User: Which surface of the target, a chorismate mutase from Sulfobacillus, does this three-helix minibinder cover?
Target: MIRGIRGATTVEQDDAAQILERTQELILEMARVNGVDPEQMSSICFTMTPDLHATFPAEAARKVGWQYVPVICMSELNVPHGLPKTVRVLMQAEMTCAQRDVRHVYQYGAVVLREDLVAADQESQG
Starting binder: DELMKKFLSKIFEKKNIKELEVLLETFLFLKRQSKGAAKSFNFMTYLVIWKVLMRKEKEARAQ

Modelled complex:
Amino acid sequence: MIRGIRGATTVEQDDAAQILERTQELILEMARVNGVDPEQMSSICFTMTPDLHATFPAEAARKVGWQYVPVICMSELNVPHGLPKTVRVLMQAEMTCAQRDVRHVYQYGAVVLREDLVAADQESQG
Amino acid sequence: DELMKKFLSKIFEKKNIKELEVLLETFLFLKRQSKGAAKSFNFMTYLVIWKVLMRKEKEARAQ
């Protein structure tokens, strides 16, 4: 079955190197915590908030060696209360877990977006 | 290069998941703090650790 994995990160400036570095960190962690190989990935969608335009965050997938995973970049909605300087990622992959058991990943300033993290991610339940 | 990746992989294959998690965080920190060739080496090492850790975690989840 196909599941969606959400991820988000922030950058300090509209800088191509930092955008790519933090996006690489993000997508690697999204794949690892969900146990998803690139072969299981059907697509990865990237968005950037309008204050970012220095590079294509989807280049991170190529940089980490995922050359066959389809990727696309899109502009994020410019909502006044939205978190600025943010890269968001939607990764779609073949997984066997329930929808509620998907591990979503939020890094740097994007940790404020993880309102739905449940206490169940506290220390291993055995 | 590929030789260095293979050497690092052999070292990390001997580590357990908890050790690899610590190493992953360590090289992530080093990558963030370094520049130039040092950053490139630290990122390569991070990726090697990531691949080994991901495989070991997947094996641990196997039915």

Reply: It covers mostly one helical face of the target, from E21 to R32, plus the loop at G35, V36 and D37, with W66 and Y108 alongside. That face mixes acids (E21, E25) with L28 and the basic R32. Binder helices 2 and 3 do the work. On helix 2, L24 and L28 rest on the target while K31 and R32 pair with its acids. On helix 3, F43, Y46, L47, W50 and M54 lie against it, flanked by the charged K39, E57 and K58. All structures and binding effects discussed here are computed predictions, not experimental results.

User: The first candidate pairs L24N with K58R. In the starting design, L24 on helix 2 leans on target R32, and K58 on helix 3 forms a salt bridge with target D37 and hydrogen-bonds to Q40. Do these mutations favour binding or disfavour it?

Reply: They disfavour it, by a large predicted margin, so the starting design remains the current lead. Neither new side chain is placed with confidence. Asparagine is smaller and more polar than leucine, which probably weakens the contact with R32, but the pair can't be split into separate effects.

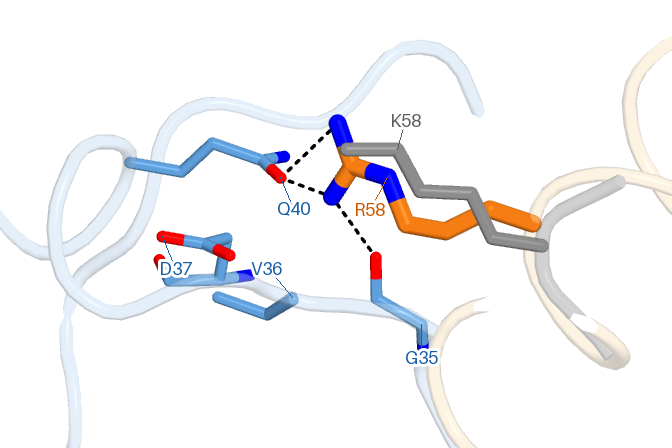
K58R, with the old side chain in gray, the new one in orange and target residues G35, V36, D37 and Q40 in blue. Throughout, dashed lines are the polar contacts of just the one model drawn; the text follows the consensus of the predictions, so the two can differ.

User: Next is K39N, at the start of helix 3, where K39 forms a salt bridge with target E21. Does it hurt the binder's binding?

Reply: Yes, it is predicted to hurt binding, and the current lead stays. N39 only grazes E21. Asparagine is shorter and carries no charge, so the likely loss is the attraction to the glutamate.

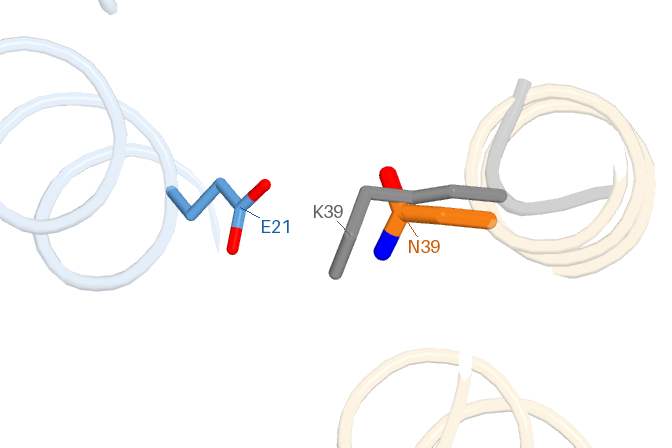
K39N beside target residue E21.

User: Now L24A, alone, at the helix 2 position that leans on target R32. Choose one label: beneficial, detrimental, or neutral.

Reply: Detrimental, and strongly so in the predictions; the lead is unchanged. A24 has no reliable modelled position. Alanine is still apolar, so the shortfall is probably one of size: too little side chain to cover R32.

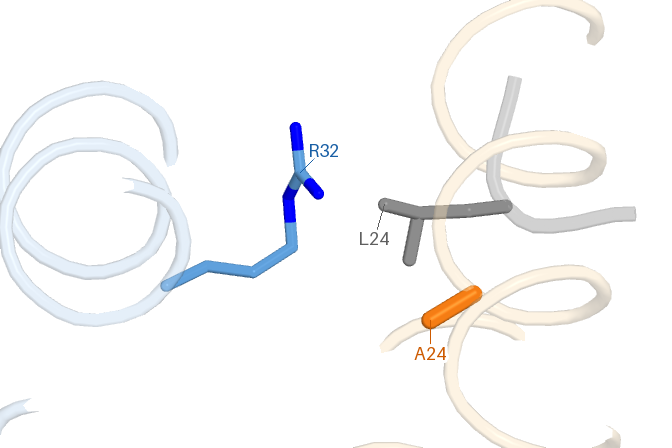
L24A beside target residue R32.

User: Then F43P. F43 sits on helix 3 and lies against target Q24. True or false: with F43P, the binder no longer binds the target as well as the current lead.

Reply: True; it is predicted to bind far less well, and the lead holds. The model can't settle P43. Proline disrupts helices and lacks phenylalanine's aromatic ring, so both the helix and the contact with Q24 may suffer.

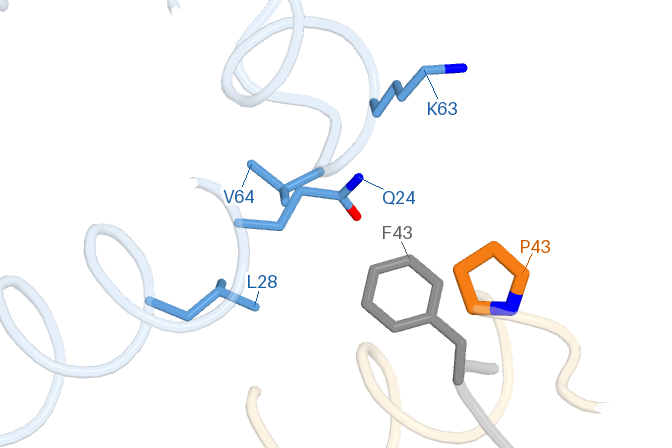
F43P near target residues Q24, L28, K63 and V64.

User: Assume E21R and Y46F were introduced together. The binder's own E21, on helix 2, has no steady target contact; Y46, on helix 3, rests on target L28. Is binding predicted to drop?

Reply: Yes, it's predicted to drop, so the lead is kept. Neither replacement is confidently placed. The first mutation reverses a charge and the second removes a hydroxyl, but this candidate can't say which one matters.

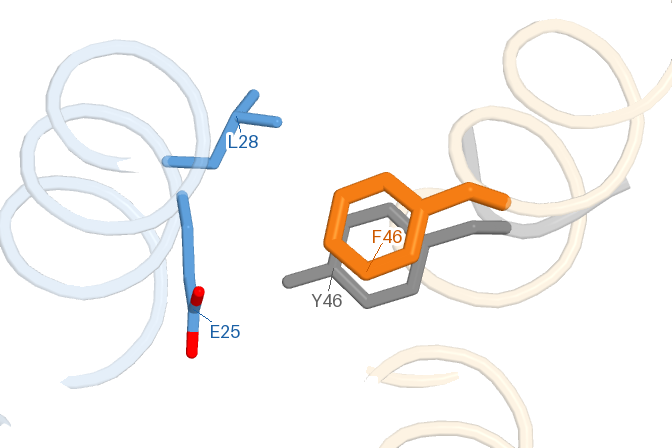
Y46F near target residues E25 and L28.

User: Back to position 24 with L24E, which puts an acid opposite target R32 in place of the leucine. Which direction does binding move?

Reply: Downward, by a large predicted step; the lead stands. An acid might be expected to pair with the basic R32, yet E24 gets no dependable pose. Opposite charge doesn't seem to make up for the lost apolar contact.

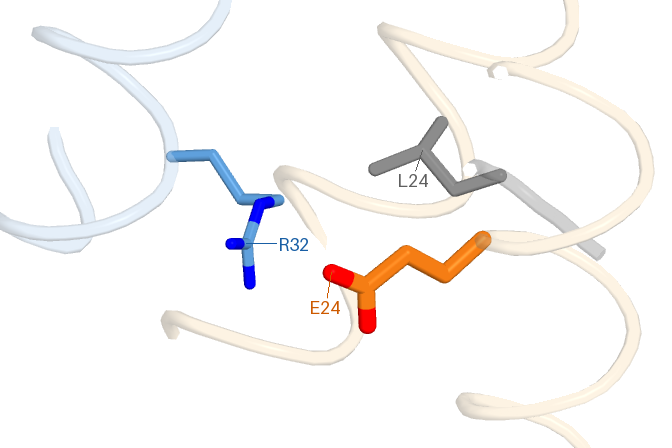
L24E, laid onto the earlier design's pose, beside target residue R32.

User: The next candidate joins K6A to E57Q. K6, on helix 1, has no steady target contact, while E57, on helix 3, forms a salt bridge with target R32. Do they favour binding or disfavour it?

Reply: They favour it, according to the predictions, and this candidate becomes the current lead, carrying A6 and Q57. Neither residue now has a steady target contact, so the salt bridge is gone, but M54 newly rests on R32. That contact may compensate, though the pair leaves the credit undivided.

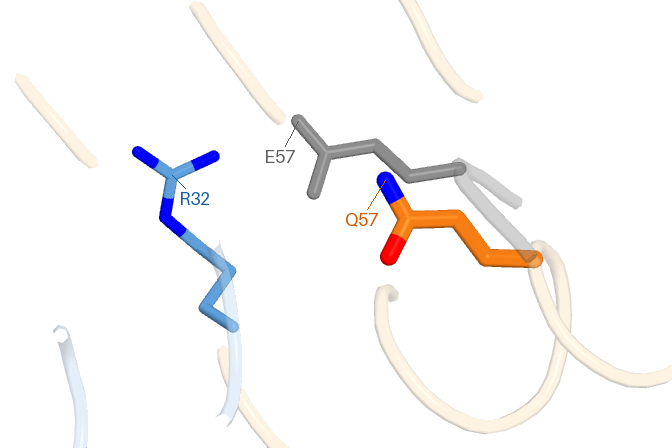
E57Q beside target residue R32.

User: On this new lead, Y46F comes alone. Y46 still rests on target L28, and the mutation removes only its hydroxyl. Does that hurt binding?

Reply: Yes, it is predicted to hurt binding badly, and the lead stays. F46 isn't placed with confidence. Phenylalanine keeps the ring, so the polar hydroxyl is probably what is missed, although no contact listed for Y46 shows it at work.

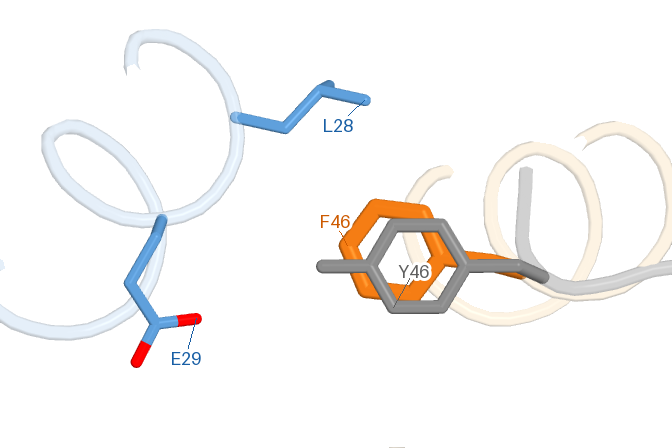
Y46F near target residues L28 and E29.

User: What about Q33N, near the end of helix 2? Q33 has no steady contact with the target. Beneficial, detrimental, or neutral?

Reply: Beneficial, the model predicts, so N33 joins A6 and Q57 in the current lead. N33 doesn't touch the target steadily either. Elsewhere, F43 now also lies against target E21, but the contacts don't show how a slightly shorter side chain at 33 would bring that about.

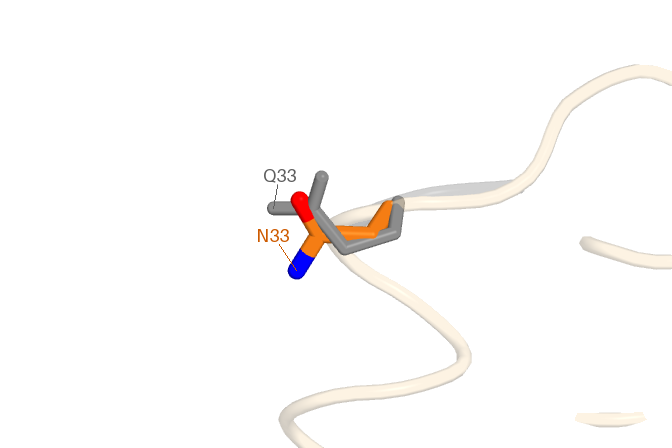
Q33N, with no target residue close enough to be drawn.

User: Next, L28Q on helix 2, where the binder's L28 lies against target E25. True or false: the binder no longer binds as well as the current lead.

Reply: True; predicted binding is far weaker, and the lead is kept. Q28 scarcely meets E25. K31 moves onto E25 but loses its salt bridge with E21. Swapping an apolar side chain for a polar one probably costs the packing here.

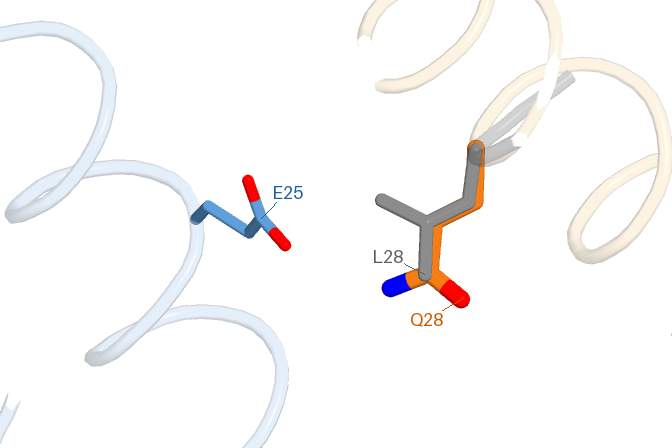
L28Q beside target residue E25.

User: Assume Y46F were introduced again, now that the lead carries N33. Y46 rests on target L28 as before. Is binding predicted to drop?

Reply: Yes, and by a lot, so the lead is unchanged. This time F46 does settle on L28, so the loss arises even with that contact kept. That again points to the missing hydroxyl, though the contacts still don't reveal its role.

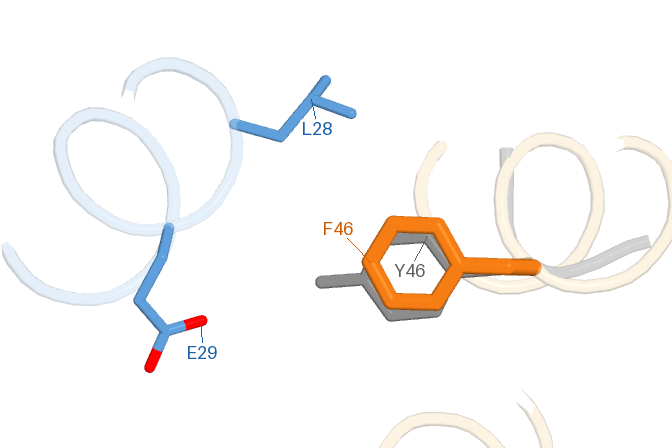
Y46F in the updated lead, near target residues L28 and E29.

User: Now R61Y, near the end of helix 3, where R61 makes only a slight contact with target G35. Which way does binding move?

Reply: Downward, with a large predicted loss; the lead stands. Y61 has no steady target contact. Tyrosine lacks arginine's positive charge, which may matter near this loop, but so slight a starting contact doesn't account for the size of the drop.

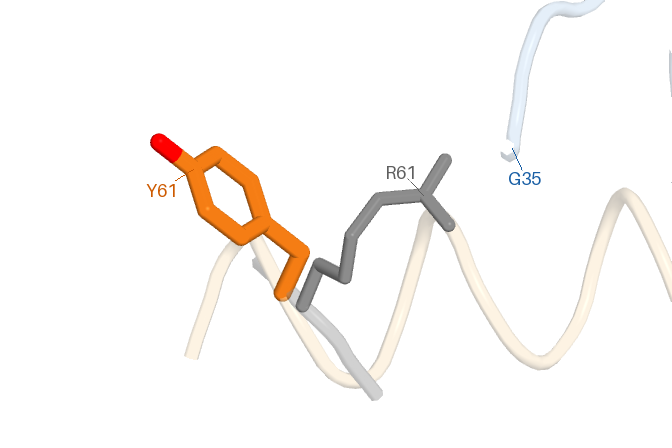
R61Y beside target residue G35.

User: The following candidate combines Y46V, at the residue resting on target L28, with R61Q, at the one grazing G35. Favoured or disfavoured?

Reply: Disfavoured, by a wide predicted margin, and the lead remains. Neither new side chain has a trustworthy pose. Valine has no ring or hydroxyl and glutamine has no charge, so either could contribute; the pair doesn't separate them.

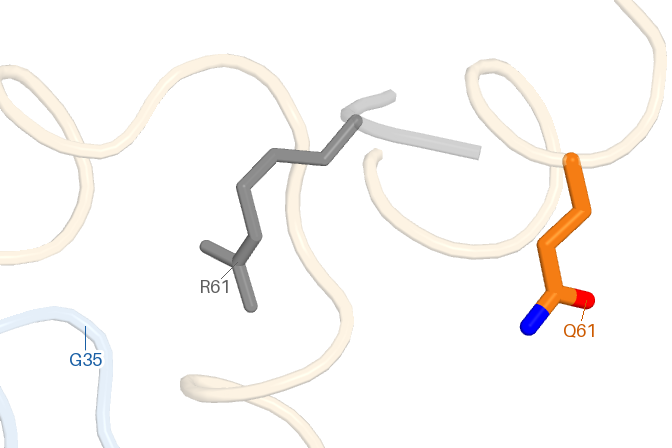
R61Q, laid onto the earlier design's pose, beside target residue G35.

User: K39R and L53D come together on helix 3. K39 lies against target E21 and forms a salt bridge with it; L53 just brushes target R32. Do these mutations hurt binding?

Reply: Yes, the predicted harm is large, and the lead is kept. Both replacements are poorly resolved. Arginine keeps the positive charge while aspartate adds a negative one in place of an apolar chain, so L53D may be the costlier change, but nothing here isolates it.

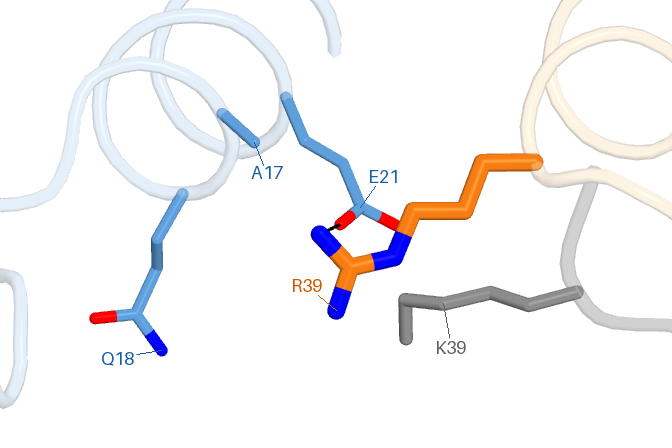
K39R near target residues A17, Q18 and E21.

User: Next, S34T in the loop before helix 3, with F41L on that helix. Neither residue has a steady target contact. Which label fits?

Reply: Detrimental, on the predictions, so the lead holds. T34 and L41 don't touch the target steadily either. L47 loses its contact with target V64, but the contacts don't explain why these two mutations would cause that.

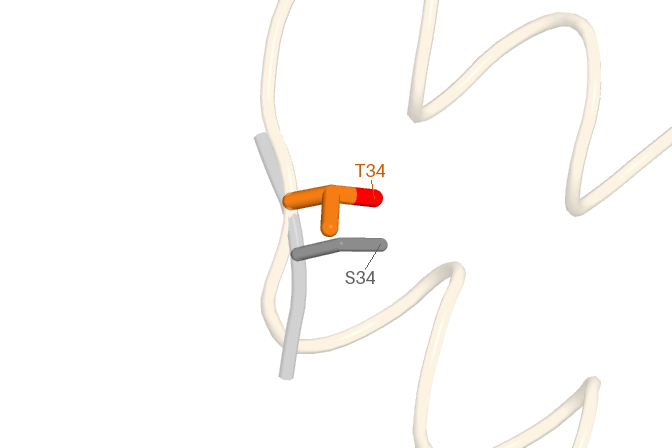
S34T, with no target residue close enough to be drawn.

User: Then F43N with Y46K, both on helix 3. F43 lies against target E21 and Q24, and Y46 against L28. True or false: this binds less well than the current lead.

Reply: True, with a large predicted deficit; the lead stays. Neither new residue is confidently positioned. Both aromatic rings are replaced by polar side chains, which probably strips packing from the middle of the interface, though the two losses can't be weighed apart.

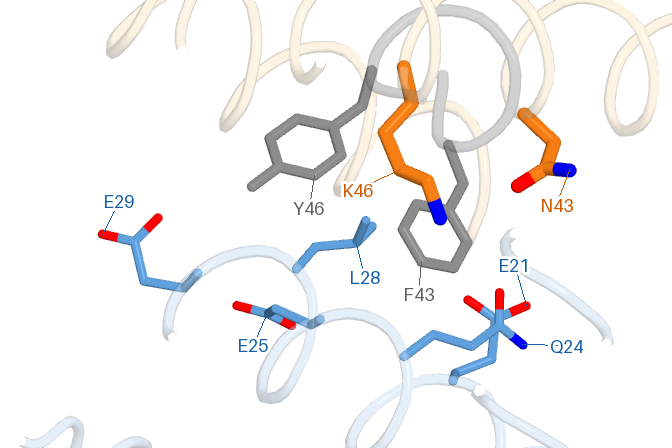
F43N and Y46K near target residues E21, Q24, E25, L28 and E29.

User: Assume Y46L and K51N were introduced. Y46 rests on target L28; K51, also on helix 3, only grazes V64. Is binding predicted to drop?

Reply: Yes, steeply, and the lead is unchanged. No reliable pose emerges for either side chain. Leucine is apolar but has neither ring nor hydroxyl, which may be why it can't stand in for tyrosine; a share from K51N can't be excluded.

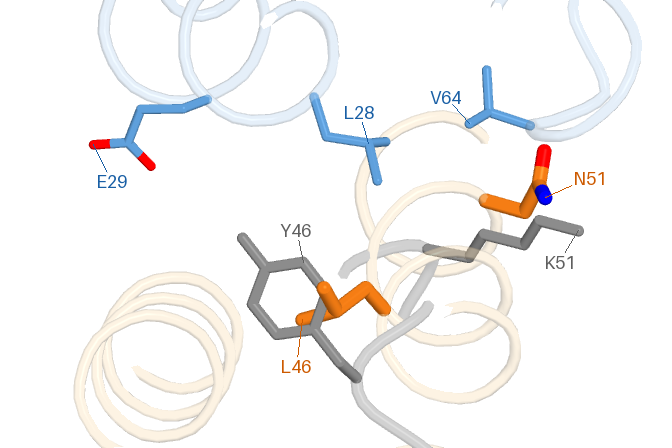
K51N and Y46L near target residues L28, E29 and V64.

User: And L47K, on helix 3, where L47 lies against target L28 and V64? Which direction does binding move?

Reply: Upward, the model predicts, and K47 enters the current lead. The lysine gives up both apolar contacts and hydrogen-bonds to target Q24 instead. A long polar chain probably suits that polar neighbour better than leucine did.

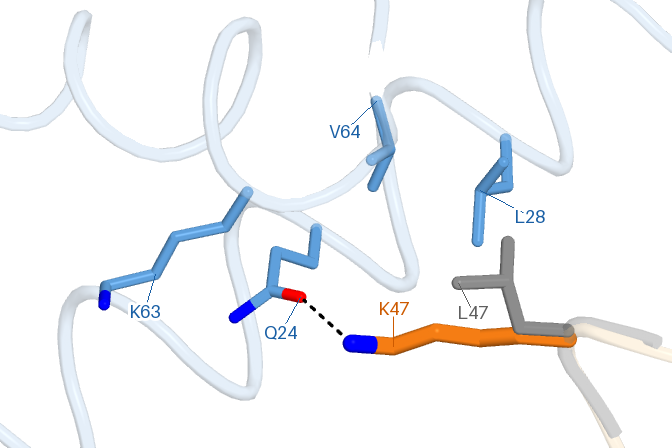
L47K near target residues Q24, L28, K63 and V64.

User: Which design is best overall?

Reply: The one carrying K6A, Q33N, L47K and E57Q, predicted to bind far better than the starting design.
Final binder: DELMKAFLSKIFEKKNIKELEVLLETFLFLKRNSKGAAKSFNFMTYKVIWKVLMRKQKEARAQ

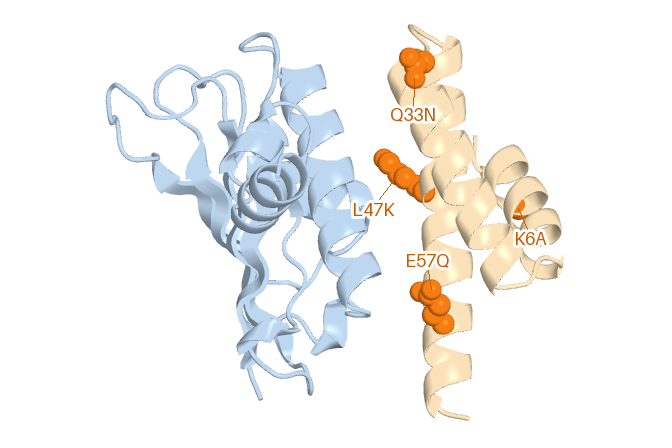
The whole final complex, target in pale blue and binder in pale orange, with the side chains that differ from the start as orange spheres.

User: So what does this target want from a binder?

Reply: The predictions favour a mostly apolar and aromatic core with positive charge around it. On helix 2, keep leucine at 24, against target R32: alanine and glutamate each fail alone. Keep leucine at 28 too, since glutamine fails there.

On helix 3, keep tyrosine at 46. Phenylalanine alone falls well short, and valine, lysine and leucine fare no better in pairs. Position 43 favours phenylalanine; proline fails alone, asparagine only in a pair. W50 touches L28, R32 and W66 but was never varied, so its value is inferred from contacts alone.

Positive charge suits the acids: K31 and K39 pair with target E21, and K39N weakens predicted binding. Arginine at 39 remains unresolved, having come with L53D. Near the loop, keep R61, since tyrosine fails there; K58, which pairs with D37, was varied only alongside L24N.

Not every contact is worth defending. Lysine at 47 is favoured over leucine despite losing apolar packing, and the E57 salt bridge proves dispensable, at least alongside K6A. Above all, avoid shrinking the leucines or making them polar, and avoid trimming Y46.